# Side-chain swaps in a minibinder against an Abi-like protein

The binding site on this Abi-like protein from Lactobacillales poses a mixed chemical problem. Valine, methionine, leucine and isoleucine lie among arginines and small polar residues, across helix and loops. A binder must cover nonpolar surface while accommodating neighboring groups that are costly to remove from water.

Target sequence: MVNGQSTNSLMRHIRNNHGITIYGSKHKKYLLRMGYYHGYKGYRFYRSRQNLFNFSNFDEIVAIYNFDTALKDLLFSPLVSCETHIKNYILDELVSNSDPIFEGIYINKLTDCMHFASNQRTDMLKKRLNLQKNVHTSIHMNYNKNKMVTNKINSGAQIPLWIVFEILSFGKLGDFVEQMHRDYRKNVLNILGIYDVMDTNASHLTNHIFILNELRNAIAHNHIIFDTRFKKRNINRTLLNDMSLKYRISNIRFNSIVDYFMLIVMYLKGFGYSKTELRRLIRDFEQIVDNLDNEIPKSEFHRILGTDIYRKINSISSYV

Starting minibinder, 63 residues: STAAEEIEQLFERFVKNARHVISLYREDVRAGKGGREMDEFFANFILRLFRLFLEDVEAVLSR

This is the structural model for those sequences.
Amino acid sequence: MVNGQSTNSLMRHIRNNHGITIYGSKHKKYLLRMGYYHGYKGYRFYRSRQNLFNFSNFDEIVAIYNFDTALKDLLFSPLVSCETHIKNYILDELVSNSDPIFEGIYINKLTDCMHFASNQRTDMLKKRLNLQKNVHTSIHMNYNKNKMVTNKINSGAQIPLWIVFEILSFGKLGDFVEQMHRDYRKNVLNILGIYDVMDTNASHLTNHIFILNELRNAIAHNHIIFDTRFKKRNINRTLLNDMSLKYRISNIRFNSIVDYFMLIVMYLKGFGYSKTELRRLIRDFEQIVDNLDNEIPKSEFHRILGTDIYRKINSISSYV
Amino acid sequence: STAAEEIEQLFERFVKNARHVISLYREDVRAGKGGREMDEFFANFILRLFRLFLEDVEAVLSR
């Protein structure tokens, strides 16, 4: 029979087995706040367990915890705004002066699959059928739970796109946007002032949604985000080149959280946020970065954020 | 002939993209945002576009 270790026993384990100075009630309270099993053990390394930080004092672990927490606090509200505003811009593009019914949009406003070679056509048709299935599954699961869905079904009316967008997750919205005809994606990006003329398929809109969704989900589940370990997607070179050109800065690879912040700011500017609003957000981000810079070794700070972090922050300030 | 047509289209796309990047560079210089660092950024960006063009040509010719 195995008992869990006491907090004092865990502190001794950290000190004796990990070689990290930890003592006193302040450190004990921080260990309880972050948790040993899901917090401290995850803050010891950069992305994977074999990449341990070279820390000697628990204050440095606290610095990482505070940095990660402050990033979540700063970025979650802007990410929710991005989700809402992107949905509204897409909705306006697809339904203004036209039939708003989802089935009509599904038939008439998606990419023409006959445009592709036979094997690609089969894959595209499977994706289209899966999109339709996912929408109808969402409608089914929301019947008697969502008032707008229930009222439309009970009246025998067809479901308009704005109800579909209300009940779809952000990731499922990305799947829809991927199937949407490229002219509609291009128009949305043009209205936002971020269309890349080199992206003739306007695929960046789809990929931006997937990138933002990964971060948004990581924050919503309170996962560790400071070192981008949540990142699962490979991001295509043309999207990285577009952001590099827009910001006049090299080395945008989404291996640093500042690159996600760049994408967020790019969209907030496109939505029409004022320079004053954006510069306050950038100042708050820089303060969070500065706090970490002052509290951990420079080599570990640069491992997390890169040697170019302040050049990137200046680039963001110049962009807005 | 088909490969030649594809390569010609790739080259025209590269030229169009390079002209766009050069126009952004000129705008930055006119706005007083020039300097050695900016010159190097745009030069390296054009070189990256050219390398992508060469990769695309190689892909066409290897089919």
């Amino acid at each position: 029979m195995v008992n869990g270790q006491s907090t004092n026993s865990l502190m001794r384990h950290i000190r004796n087995n990990h070689g990290i100075t930890i003592y006193g009630s302040k450190h004990k309270k921080y260990l309880l706040r972050m948790g040993y099993y899901h917090g401290y053990k995850g803050y010891r390394f950069y992305r994977s367990r074999q990449n341990l930080f070279n820390f000697s004092n628990f204050d440095e672990i606290v610095a990482i915890y505070n940095f990660d927490t402050a990033l979540k606090d700063l970025l979650f509200s802007p990410l929710v705004s991005c989700e809402t505003h992107i949905k509204n811009y897409i909705l306006d593009e697809l339904v203004s002066n036209s039939d708003p019914i989802f089935e009509g949009i599904y038939i008439n406003k998606l990419t023409d699959c006959m445009h592709f070679a036979s094997n690609q056509r089969t894959d595209m048709l499977k994706k289209r059928l899966n999109l339709q299935k996912n929408v109808h599954t969402s409608i089914h699961m929301n019947y008697n739970k969502n008032k707008m869905v229930t009222n439309k079904i009970n009246s025998g009316a067809q479901i308009p796109l704005w109800i579909v967008f209300e009940i779809l997750s952000f990731g499922k919205l990305g799947d829809f946007v991927e199937q949407m005809h490229r002219d509609y994606r291009k128009n949305v990006l043009n209205i936002l002032g971020i269309y890349d003329v080199m992206d003739t398929n306007a695929s960046h809109l789809t990929n931006h949604i997937f990138i933002l969704n990964e971060l948004r989900n990581a924050i919503a589940h309170n996962h560790i985000i400071f070192d981008t370990r949540f990142k699962k997607r490979n991001i295509n070179r043309t999207l990285l080149n577009d952001m590099s050109l827009k910001y006049r800065i090299s080395n945008i690879r989404f291996n640093s959280i500042v690159d996600y912040f760049m994408l967020i700011v790019m969209y907030l500017k496109g939505f029409g946020y004022s320079k004053t609003e954006l510069r306050r957000l950038i100042r708050d981000f820089e303060q969070i970065v500065d706090n970490l810079d002052n509290e951990i070794p420079k080599s570990e700070f640069h491992r997390i954020l890169g040697t170019d972090i302040y050049r990137k922050i200046n680039s963001i300030s110049s962009y807005v | 002939s088909t490969a030649a047509e594809e390569i010609e289209q790739l080259f025209e796309r590269f030229v169009k993209n390079a002209r766009h990047v050069i126009s952004l560079y000129r705008e930055d210089v006119r706005a007083g945002k020039g300097g050695r660092e900016m010159d190097e950024f745009f030069a390296n960006f054009i070189l990256r576009l050219f390398r992508l063009f060469l990769e695309d040509v190689e892909a066409v010719l290897s089919r």

All structures and binding outcomes here are predictions drawn from models of the interface, and none is measured. Each variant is made from the parent, the best design so far, and compared with it. Swaps are always in the binder.

## Alanine 59 to glutamate

Ala59, in helix 2, has no consistent contact with the target. The swap to glutamate is predicted to be neutral, and the parent is retained. Glu59 finds no steady partner either, which probably explains why the added charge matters little.

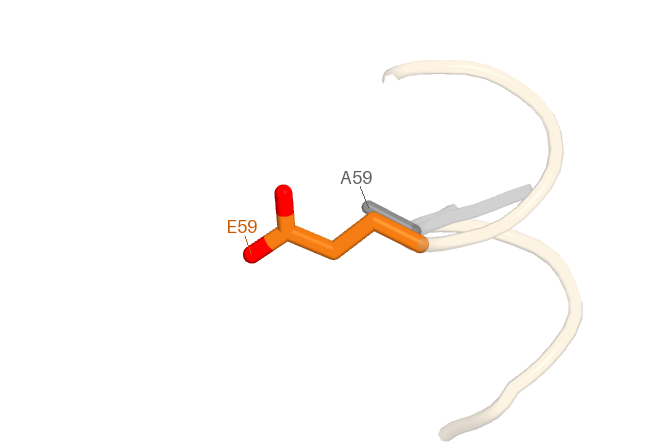
Alanine 59 to glutamate, with the old side chain gray and the new one orange; target residues, blue in close-ups, are too distant to appear here. Here and below, any dashes link polar atoms that lie close in one sampled model; a bond that most other predictions lack is treated as absent in the text.

## Aspartate 28 to isoleucine

Asp28, in helix 1, forms a salt bridge with target Arg248. With isoleucine there, predicted affinity falls sharply, and the swap is dropped. The variant cannot be placed reliably on the target. A hydrocarbon side chain cannot pair with arginine's charge, so the missing bridge is a likely cause.

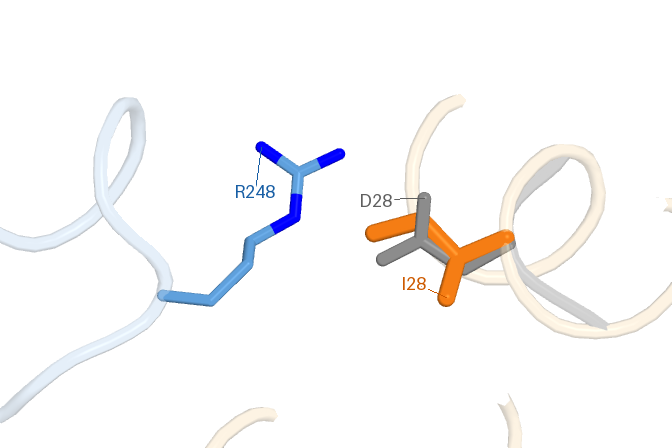
Aspartate 28 to isoleucine, overlaid on the parent's pose beside target Arg248.

## Leucine 52 to glutamate

Leu52, in helix 2, only grazes target Asn241. The glutamate variant is predicted to bind more tightly and becomes the parent. Glu52 lies against target Arg237, forms a salt bridge with it and hydrogen-bonds to Asn241. Binder Asp56 also gains a bridge to Arg237, while binder Leu49 loses contact with target Met198. The new polar network apparently outweighs that lost packing.

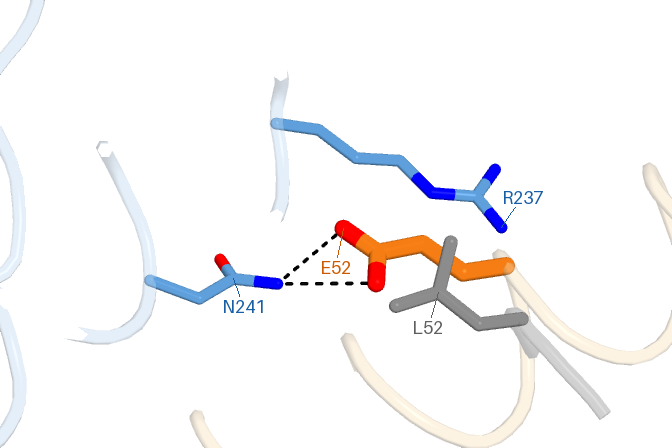
Leucine 52 to glutamate, with target Arg237 and Asn241.

## Glutamate 52 to aspartate

This swap shortens Glu52, the partner of target Arg237 and Asn241, by one methylene group. It is predicted to be harmless but brings no gain, so glutamate stays. Asp52 makes the same contacts, suggesting that the carboxylate matters more than its exact reach.

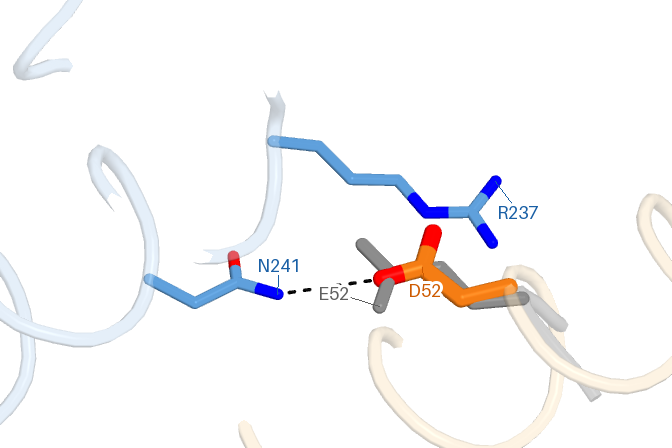
Glutamate 52 to aspartate, with target Arg237 and Asn241.

## Phenylalanine 41 to proline

Phe41, in helix 2, rests against target Leu245, Arg248 and Ile249. The proline variant ranks far lower and is set aside. Its position on the target is uncertain. Proline removes a broad nonpolar ring and also tends to disrupt helices, and either effect could contribute.

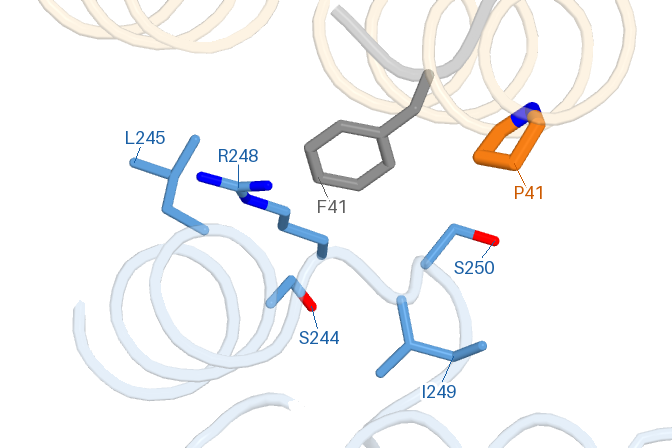
Phenylalanine 41 to proline, near target Leu245, Arg248 and Ile249.

## Histidine 20 to phenylalanine

His20, in helix 1, touches target Val197. Phenylalanine leaves predicted affinity about the same, and the parent keeps histidine. Phe20 reaches target Met198 and Leu245 as well as Val197, so a wider set of contacts need not improve a design. The contacts do not explain the lack of gain.

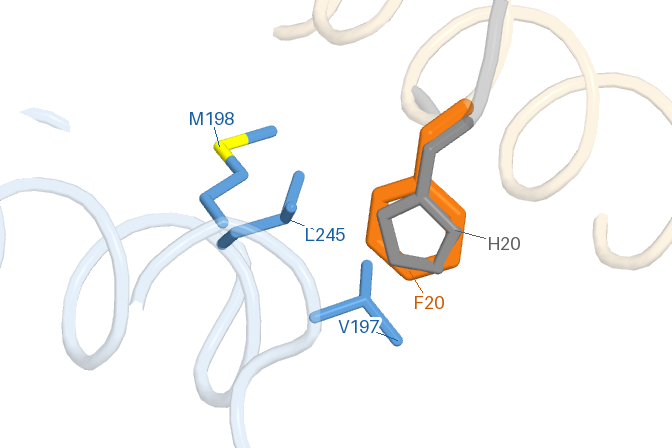
Histidine 20 to phenylalanine, with target Val197, Met198 and Leu245.

## Aspartate 56 to tryptophan

Asp56, in helix 2, is salt-bridged to target Arg237. The tryptophan variant is predicted to bind more weakly and is not kept. Trp56 makes no lasting target contact. Although an indole ring can stack against arginine, here it seems to offer nothing in return for the lost charge pair.

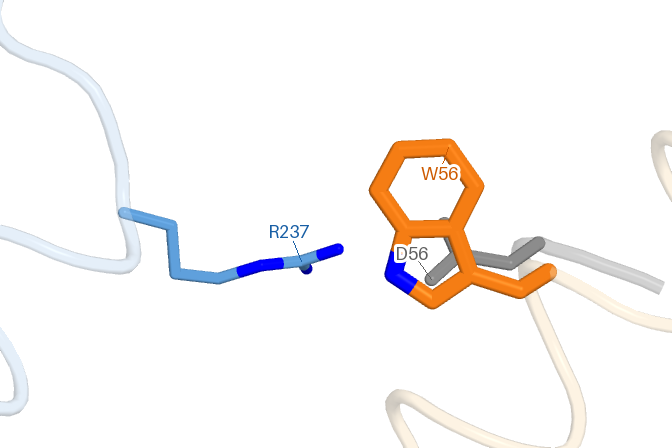
Aspartate 56 to tryptophan, with target Arg237.

## Phenylalanine 45 to methionine

Phe45, in helix 2, sits against target Asn241 and Leu245. With methionine, predicted affinity rises, and this variant becomes the parent. Met45 keeps both contacts and adds target Ser244, while binder His20 now also touches target Met198. A flexible nonpolar chain may follow this helical surface more closely than a rigid ring can.

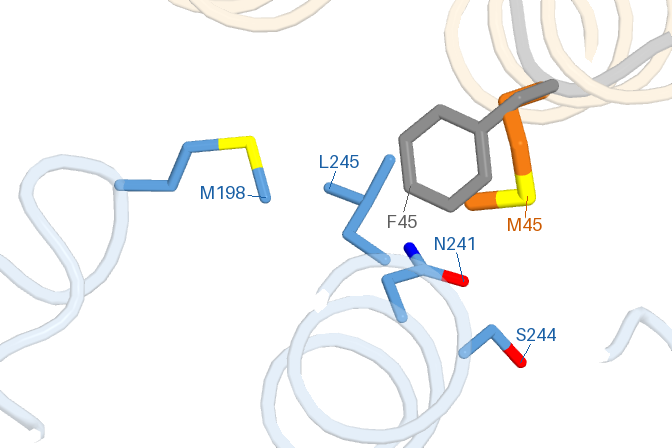
Phenylalanine 45 to methionine, with target Met198, Asn241, Ser244 and Leu245.

## Phenylalanine 41 to asparagine

In the new parent, Phe41 still covers target Leu245, Arg248 and Ile249. Asparagine is predicted to be strongly deleterious, so phenylalanine remains. No dependable bound arrangement emerges. A small polar amide is probably a poor cover for leucine, isoleucine and the hydrocarbon stem of arginine.

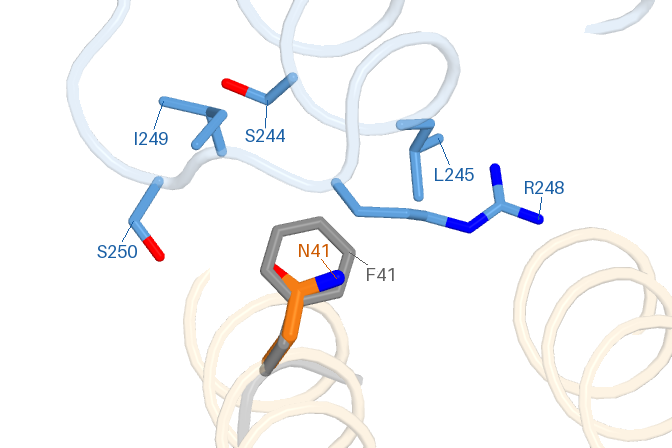
Phenylalanine 41 to asparagine, overlaid on the parent's pose near target Leu245, Arg248 and Ile249.

## Aspartate 56 to leucine

Leucine replaces Asp56, a charge partner of target Arg237, with a similarly branched but nonpolar side chain. The variant ranks far lower and is discarded. Leu56 has no stable contact with the target. Since leucine and tryptophan differ greatly in shape, their shared lack of negative charge is the likeliest reason for both losses.

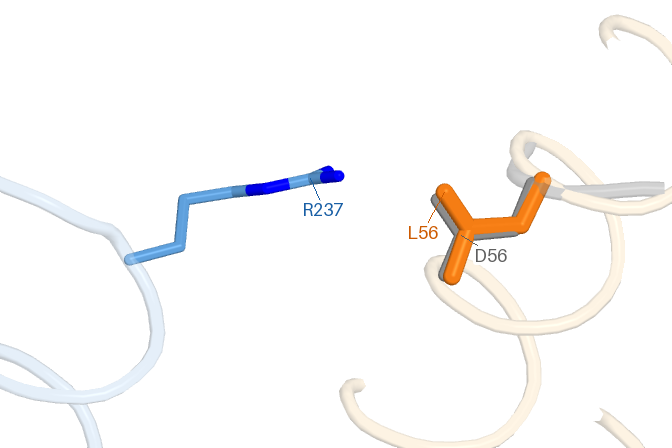
Aspartate 56 to leucine, with target Arg237.

## Histidine 20 to tyrosine and tyrosine 25 to asparagine

Two helix 1 residues change together: His20, which touches target Val197 and Met198, becomes tyrosine, and Tyr25, which has no regular target partner, becomes asparagine. The pair is predicted to be beneficial, and both swaps pass into the parent.

Tyr20 touches the same two residues, and Asn25 also lacks a regular partner. Elsewhere, binder Phe41 gains contact with target Ser250, and binder Phe42 with target Leu245. Helix 2 may settle more closely against the site, but neither swap is tested alone, so neither can take the credit.

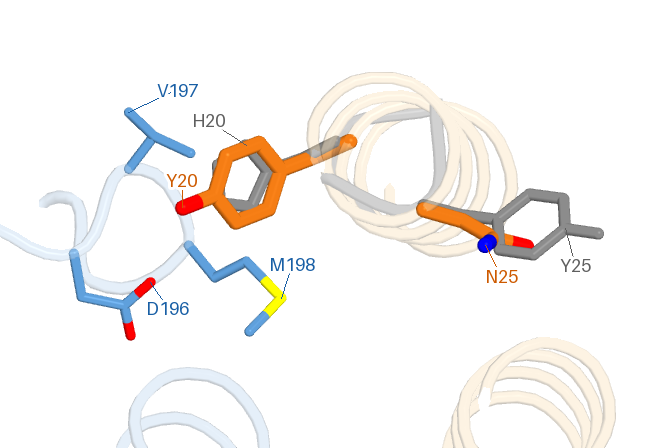
Histidine 20 to tyrosine and tyrosine 25 to asparagine, with target Asp196, Val197 and Met198.

## Aspartate 28 to histidine

Asp28 still pairs with the charge of target Arg248. The histidine variant is predicted to bind much more weakly, and aspartate stays. His28 lies against Arg248 and hydrogen-bonds to it, but the salt bridge is gone. Together with the isoleucine result, this suggests that the position needs negative charge, which a neutral hydrogen bond does not replace.

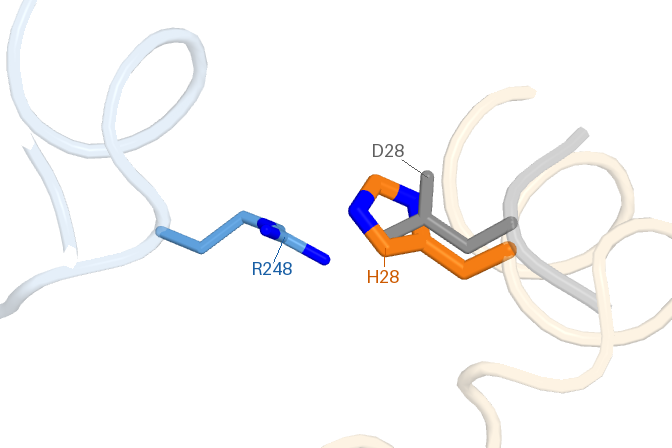
Aspartate 28 to histidine, with target Arg248.

## Phenylalanine 41 to glutamine

Phe41 now contacts target Leu245, Arg248, Ile249 and Ser250. With glutamine, predicted affinity falls steeply, and the parent is unchanged. The model gives no trustworthy placement for the variant. Glutamine is comfortable in helices, so loss of the large nonpolar ring is the simplest explanation shared with proline and asparagine.

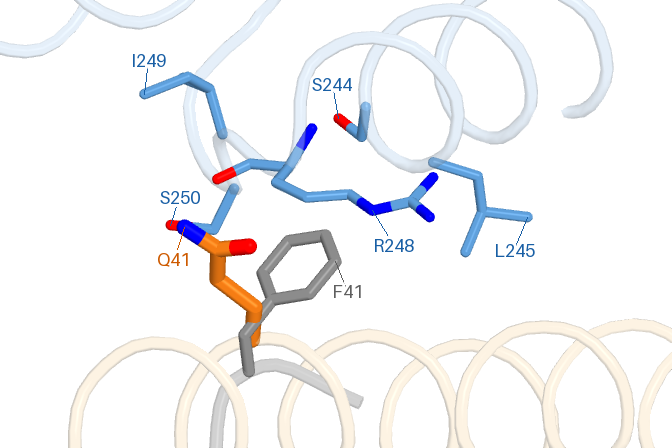
Phenylalanine 41 to glutamine, overlaid on the parent's pose near target Leu245, Arg248, Ile249 and Ser250.

## Arginine 48 to aspartate

Arg48, in helix 2, hydrogen-bonds to target Asn241 and the backbone of target Ser250, while lying near the like charge of target Arg253. Reversing its charge with aspartate is predicted to be very harmful, and arginine is retained. Asp48 merely brushes Asn241. Binder Phe41 also loses its contact with Ser250, and binder Asp56 its bridge to target Arg237. Arginine's reach and hydrogen-bond donors appear to be worth more than any relief from repulsion.

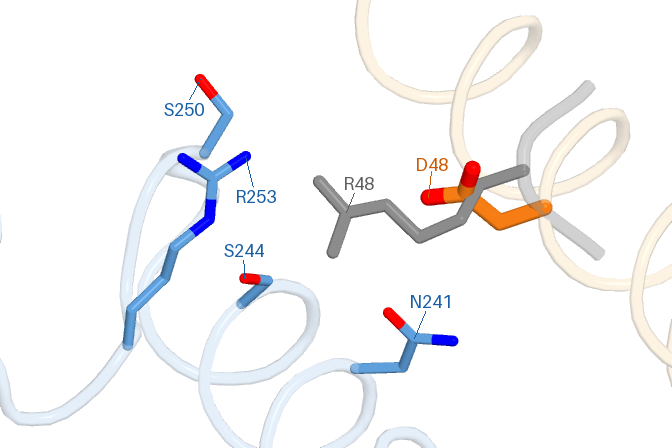
Arginine 48 to aspartate, with target Asn241, Ser244, Ser250 and Arg253.

## The final design and what the predictions favor

Best design overall: STAAEEIEQLFERFVKNARYVISLNREDVRAGKGGREMDEFFANMILRLFREFLEDVEAVLSR

It carries leucine 52 to glutamate, phenylalanine 45 to methionine, histidine 20 to tyrosine and tyrosine 25 to asparagine. It is predicted to bind far more tightly than the starting design, and its interface is modelled with confidence.

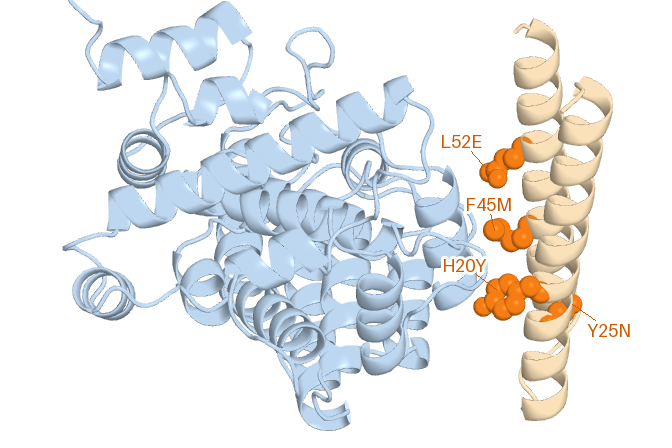
The final complex, with the target pale blue, the binder pale orange and side chains that differ from the start as orange spheres.

The predictions favor a nonpolar center flanked by acidic residues. Around target Leu245, the binder does best with the large ring of Phe41 and the flexible chain of Met45, supported by its untested Val21, Leu24 and Phe42. Binder position 20 covers target Val197 and Met198 and accepts histidine, phenylalanine or tyrosine, the last tried only alongside Asn25.

Target Arg248 calls for a carboxylate at binder position 28. Target Arg237 favors aspartate at 56 and either acid at 52, and it also pairs with binder Glu55 in the final model. At position 48, the long hydrogen-bond donor arginine is favored over aspartate despite the positive charge nearby. The predictions argue against proline or polar amides at 41, uncharged replacements at 28 or 56, and charge reversal at 48.